# A nanobody against a SecB family chaperone

A proline sits in the middle of this site, in a loop that runs on through a tyrosine and a phenylalanine into an acidic tail. Nearby lies a strand in which isoleucines alternate with lysines. The target is a SecB family protein export chaperone from Enterobacterales, possibly just one domain of it. All structures and outcomes here were computed from models of the interface, and none was measured.

Target sequence: MNIKLFNKKVQGMSLKRHEAKDKKKPKIKIKITNEIFNNIKDETIFRARFNVTVLAENTAEVEVIYDFDFKSDCKVDDEFTKSLSVRSDAPHLAFPYIKTYIESVLQLSGYGNVNLPYFDFVEEPADID

Starting nanobody: EVQLQESGGGLVQAGGSLRLSCAASGSIVSINTVGWYRQAPGKQREVVAVIYRSGSTSYVDSVKGRFTISRDNAKNTVYLQMNSLKPEDTAVYYCNVQRWGPVIESEWGKGTLVTVSS

The predicted pose of the binder on its target:
Amino acid sequence: MNIKLFNKKVQGMSLKRHEAKDKKKPKIKIKITNEIFNNIKDETIFRARFNVTVLAENTAEVEVIYDFDFKSDCKVDDEFTKSLSVRSDAPHLAFPYIKTYIESVLQLSGYGNVNLPYFDFVEEPADID
Amino acid sequence: EVQLQESGGGLVQAGGSLRLSCAASGSIVSINTVGWYRQAPGKQREVVAVIYRSGSTSYVDSVKGRFTISRDNAKNTVYLQMNSLKPEDTAVYYCNVQRWGPVIESEWGKGTLVTVSS
């Protein structure tokens, strides 16, 4: 079972400065939600919508809503949306873009190099909301 | 909240070995993922090795068979045994922990320099 990413678009984002209260390295807190939308006109297409909030303590908070459109080699039904194709493969393909986006926004906004860790969605499949 | 301190870096000749340690200020039993990353000058920080709460491990291809990650929960310490070192392994090595819950918490160590000379 294979999926292919063919489109991506940021639907919205926010950036908020957090006051630096000490000199400690920022701790990073990450919240991820993932919603799946079927395509009415093509049952082999789905959209994965990731809402990702990164709080770098004493630095900044970034929230991004980032849509990724995938073509599947099979019909996208309820069983498919619970599958590892959606819970593992889709976030595995999407998250390099999300990571780069958030890190770039922070750097371009003057907050320096904030490194996000690697997320292994094979070991930790994503929950679907 | 966990604070991390790396140690064991230094200068070593190609073909040599080093053992990196990452000491945590609190328990690592509940930590989902502990990893070693490295960053060479002018490059992005890259994952080198990861050990999960399950005991499963993952390595970047360039270090497979040469590096071994392990954890000692009683000592709250994670190790990276680096054998058959090459000049391209030269980098600052960072420890990272991830605690997975409704919010994923991640913390970086301060880094330890490894220099491999020919």

Numbering is sequential along each chain and follows no antibody scheme. At the start, the nanobody's CDR3 paired with the target strand, backbone to backbone: Ile104 bonded to target Ile30, and Ser106 to target Ile28. Framework residues Tyr37, Arg45, Val47 and Trp108 covered the target loop from Asn115 to Tyr118, including that proline, Pro117. In CDR2, Tyr52 reached Asp120 and Glu123 of the target's tail. Each step mutated the incumbent, the best design up to that point.

## The CDR3 strand and its register

Step 1 combined Y52K with S106F, and computed binding went down. Lys52 replaced the tyrosine's hydrogen bond with salt bridges to target Asp120 and Glu123. Phe106 spread over target Ile28, Ile30, Leu116 and Pro117, but the backbone bond to Ile28 disappeared. The ring may have pried the strands apart, and exposed salt bridges often repay little, though either mutation could have been responsible.

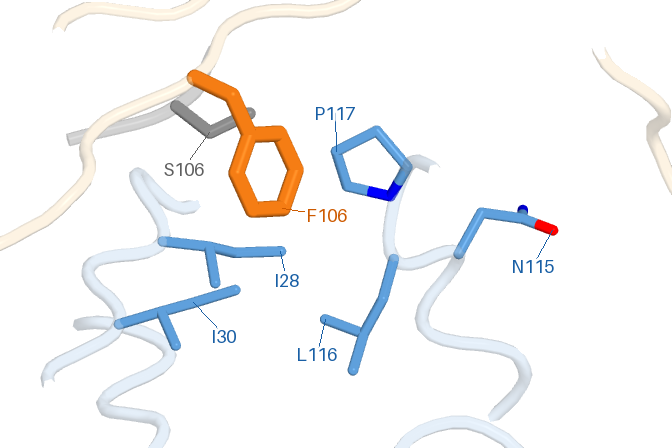
S106F beside target Ile28, Ile30, Leu116 and Pro117, with the old side chain gray, the new one orange and target residues blue. Dashes in these pictures mark polar contacts in a single prediction; some don't hold up in repeat predictions, and the text doesn't count them.

Step 2 tried E105D with S106T, and the predicted effect was negative. The nanobody slid along the target strand by two residues, so that Thr106 bonded to the backbone of target Ile30 and leaned on Phe119, while Ile104 paired with target Ile32. Glu105 had rested against target Lys29, whereas Asp105 only grazed Ile30 and Lys31. The starting design remained the incumbent.

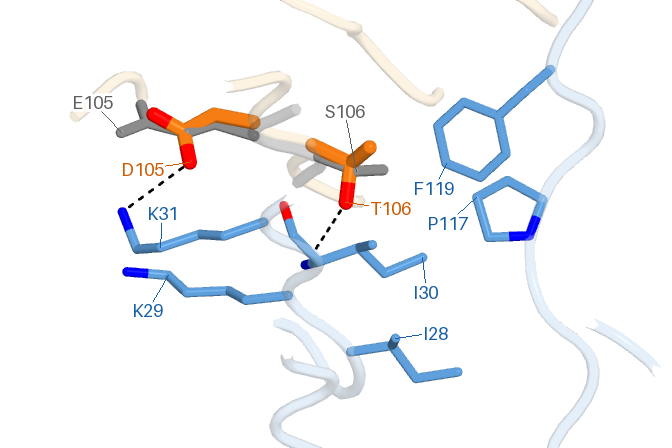
S106T and E105D near target Lys29, Ile30, Lys31 and Phe119, with the old binder laid onto the new pose.

Step 3 made E105D alone, and this design was predicted to bind more tightly. The strand slid in the same way, and the aspartate again made little contact. The gain probably arose at the target's tail, where nanobody Thr33 and Arg53 now engaged Glu124, and Ser56 hydrogen-bonded to Glu123. The comparison also showed that threonine at 106 had been the liability in step 2. Asp105 was carried forward.

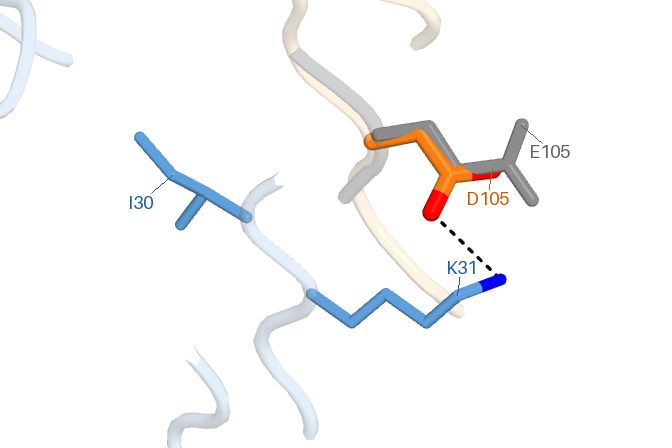
E105D near target Ile30 and Lys31, with the old binder laid onto the new pose.

Step 4 introduced I104R and S106Y, which left the nanobody far less likely to bind, by the model. Ile104 had lain against target Phe119 and Phe121, and Ser106 against Ile30 and Phe119. The variant could not be placed reliably, so its contacts are unknown. Both a charge and a bulky ring could plausibly have disrupted this close, nonpolar surface.

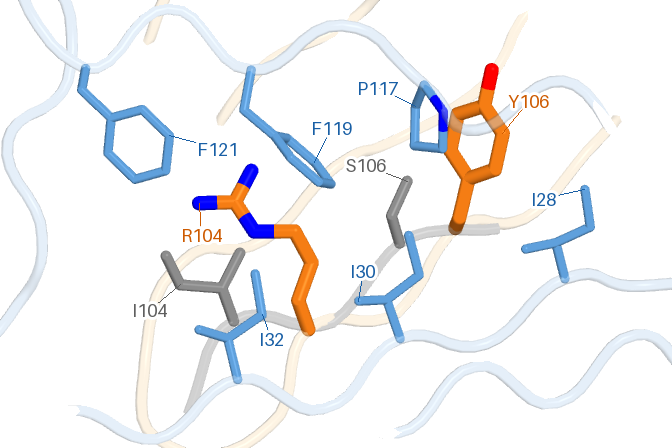
I104R and S106Y with target Ile30, Ile32, Phe119 and Phe121.

In step 5, S106D was predicted to destabilize the complex severely. Again no dependable pose emerged, but here a single mutation was responsible. The serine had faced target Ile30 and Phe119, where a carboxylate would presumably shed water without finding a partner. The lysines along the target strand apparently offered no compensation.

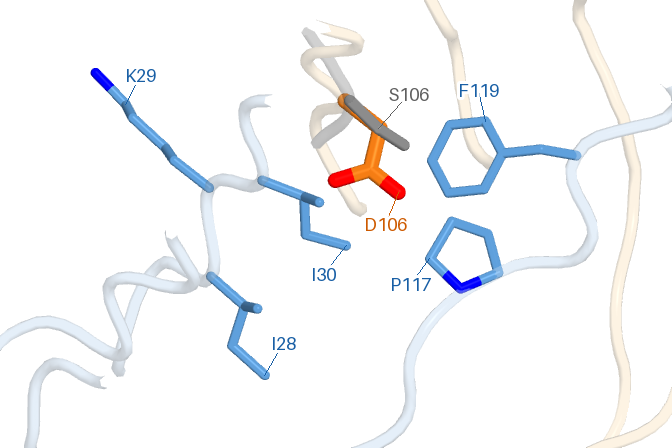
S106D near target Ile28, Ile30 and Phe119, with the variant laid onto the earlier design's pose.

## The proline patch and its surroundings

Step 6 paired Q98I with D105E, and computed binding went up. Gln98 had hydrogen-bonded to the backbone of target Tyr118 and touched Phe119. Ile98 gave up that bond and settled against both Pro117 and Phe119. The strand returned to its original register, and the restored Glu105 formed a salt bridge with target Lys27.

This new incumbent differed from the starting design only by Q98I, so its advantage over the start belonged to the isoleucine. Covering the proline and phenylalanine rings seems to have been worth more than the polar bond.

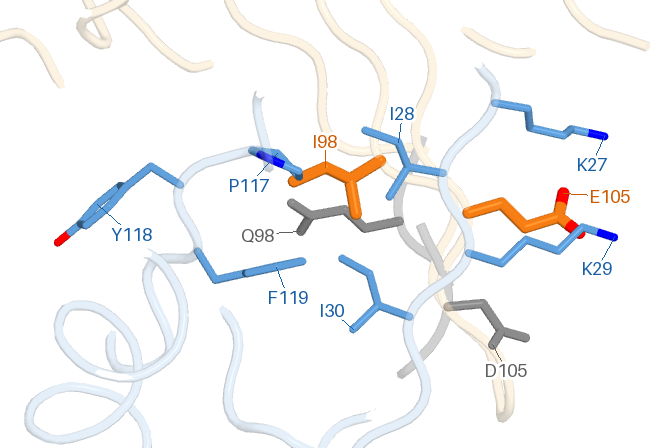
Q98I and D105E with target Lys27, Pro117, Tyr118 and Phe119.

With Y52I and P102V in step 7, the predicted effect was strongly negative. Tyr52 had lain along target Asp120, Glu123 and Glu124, hydrogen-bonding to the first, while Pro102 only brushed the target strand. The model found no convincing arrangement for the variant. Losing the flat ring could have mattered, as could losing a proline that may have shaped the CDR3 turn.

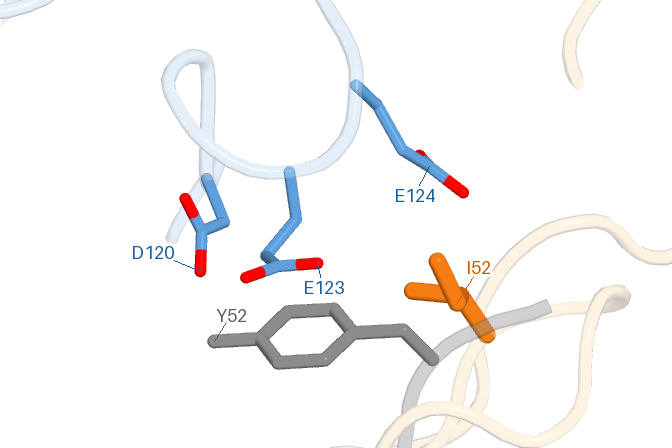
Y52I beside target Asp120, Glu123 and Glu124.

Step 8 brought in I98F and S106W, and computed binding fell sharply. Ile98 and Ser106 had both touched target Pro117, with the serine also pairing with the backbone of Ile28. No trustworthy pose remained to inspect, but two large rings directed at the same proline would probably have crowded it.

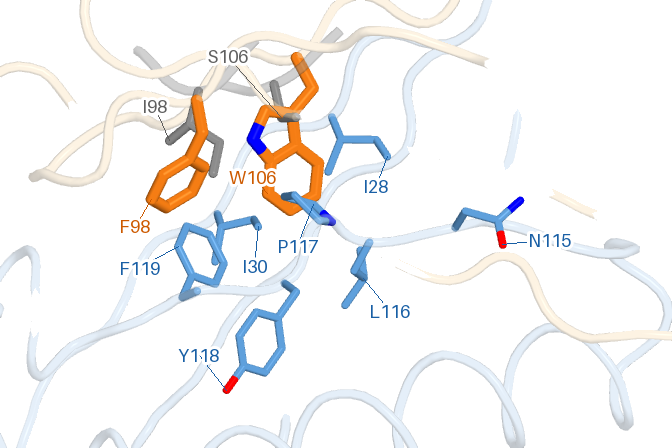
S106W and I98F around target Ile28, Pro117 and Phe119, with the variant laid onto the earlier design's pose.

## The acidic tail

Step 9 combined Y52S with E105D, giving a design predicted to bind more weakly. Ser52 hydrogen-bonded to target Glu123 but no longer reached Asp120 or Glu124, and nanobody Thr33 and Arg53 lost hydrogen bonds to Glu124 as well. Asp105 gave up the salt bridge with target Lys27. The aspartate that had helped in step 3 thus came with no net gain here, although its effect could not be separated from the serine's.

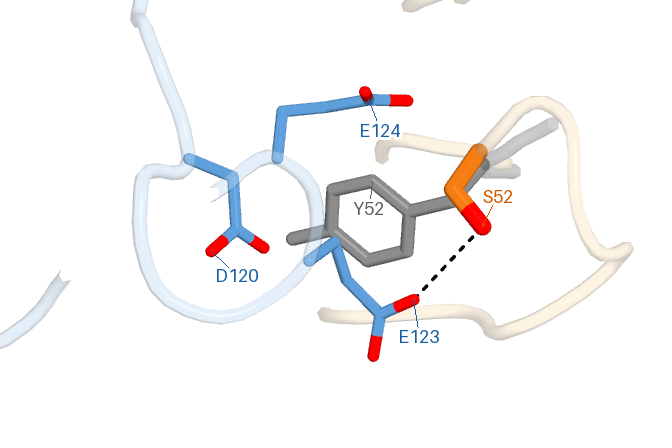
Y52S beside target Asp120, Glu123 and Glu124.

Step 10 tested Y52R with V103Q, and the pair was predicted to destabilize the complex greatly. Arg52 formed a salt bridge with target Asp120 and still lay against Glu123 and Glu124. Gln103 touched target Lys29, as the valine had. Nanobody Ser56 lost its hydrogen bond to target Glu123, but the contacts hardly explained so large a drop. As in step 1, adding a positive charge opposite the tail was no guarantee of improvement.

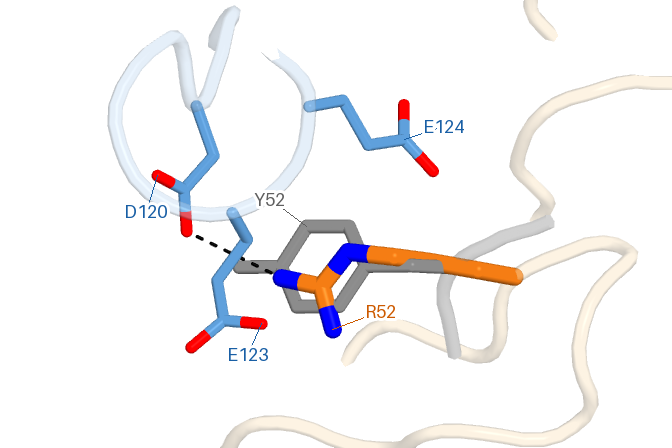
Y52R beside target Asp120, Glu123 and Glu124.

## CDR3 and CDR2 across the strand and loop

After I98L and P102D in step 11, the nanobody was much less likely to bind, by the model. Leu98 kept target Pro117 but lost Phe119, and Asp102 was only in glancing contact with target Lys31. Nanobody Trp108 also lost a backbone hydrogen bond to target Lys25. Leucine's different branching may have fitted the patch poorly, but this was also another loss involving replacement of Pro102.

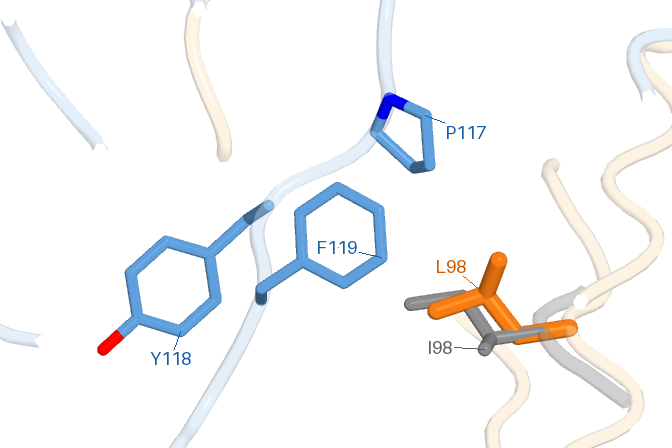
I98L against target Pro117, Tyr118 and Phe119.

Step 12 made V103T, and computed binding was essentially unchanged. Threonine, nearly the same shape as valine, rested on target Lys29 just as well, suggesting that this position tolerates some polarity. Nanobody Ile104 gained contact with target Ile32, while Trp100 lost a hydrogen bond to target Glu124. The incumbent kept its valine.

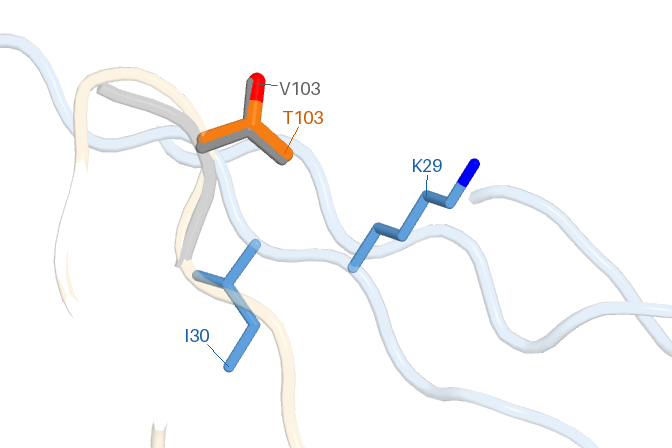
V103T next to target Lys29 and Ile30.

Step 13 joined S56T to I98Q, and the design was predicted to bind far more weakly. Gln98 recovered its bond to the backbone of target Tyr118 and still touched Pro117 and Phe119. Thr56, however, lost the serine's hydrogen bond to target Glu123, and nanobody Thr33 and Tyr52 came away from Glu124. Undoing the helpful isoleucine probably cost something, and the looser hold on the tail may have added to it.

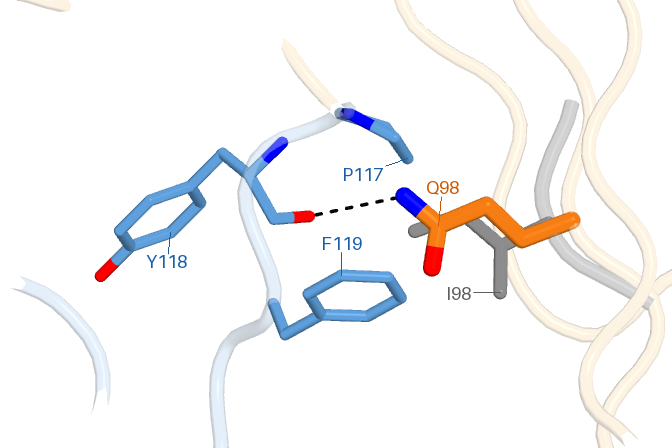
I98Q against target Pro117, Tyr118 and Phe119.

Step 14 combined Y52F with S106V, and the predicted effect was positive. Phe52 lost the hydrogen bond to target Asp120 but kept the ring along Asp120, Glu123 and Glu124, so the hydroxyl appeared dispensable. Val106 preserved the backbone bond to target Ile28 and the contact with Pro117, and added nonpolar contact with Ile28. Valine suits a strand and may have filled that space without crowding it. The similarly shaped threonine of step 2 had been polar and had sat in the other register. Neither mutation was tested alone, and both passed into the new incumbent.

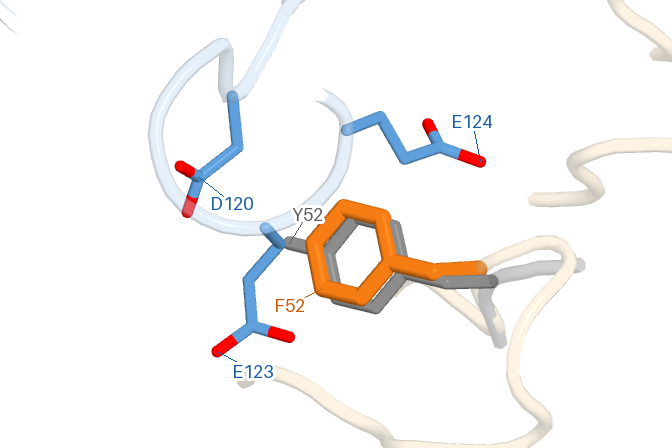
Y52F beside target Asp120, Glu123 and Glu124.

In step 15, N96K sent computed binding steeply down. Asn96 had sat just at the edge of target Pro117, and the lysine variant could not be positioned with any certainty. A long, charged side chain probably had neither room nor a partner beside that nonpolar patch.

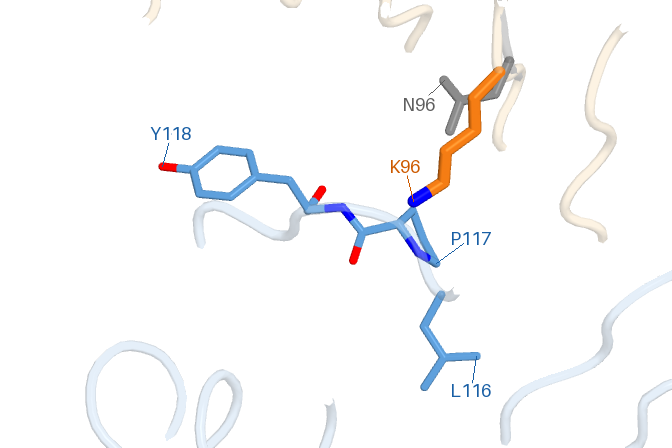
N96K near target Leu116, Pro117 and Tyr118, with the variant laid onto the earlier design's pose.

## The whole interface

The best design came from step 14 and differed from the start by Y52F, Q98I and S106V. It had a confidently modelled interface and was predicted to bind much more tightly than the starting nanobody.

Final nanobody: EVQLQESGGGLVQAGGSLRLSCAASGSIVSINTVGWYRQAPGKQREVVAVIFRSGSTSYVDSVKGRFTISRDNAKNTVYLQMNSLKPEDTAVYYCNVIRWGPVIEVEWGKGTLVTVSS

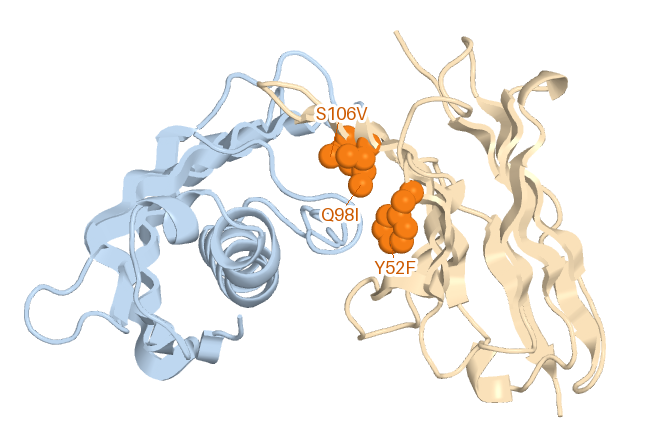
The final complex, with the target pale blue, the nanobody pale orange and the side chains changed from the start shown as orange spheres.

The predictions favor a binder that pairs with the target strand while covering Pro117 and Phe119 with compact, nonpolar side chains. Here that meant isoleucine at 98, with Ile104 and Val106 bonded to the backbone of target Ile30 and Ile28. Nanobody Tyr37, Trp100 and Trp108 supplied aromatic contacts along the target loop, though they were never varied. Glu105 and Glu107 met target Lys27, and position 103 accepted valine or threonine.

At the target's acidic tail, the predictions favor an aromatic ring at 52, supported by polar contacts from nanobody Thr33, Arg53 and Ser56. The clearest things to avoid are lysine at 96 and aspartate at 106. Large rings at 106, nonaromatic residues at 52 and replacements for Pro102 also appeared only in designs with weaker predicted binding, though always alongside another mutation.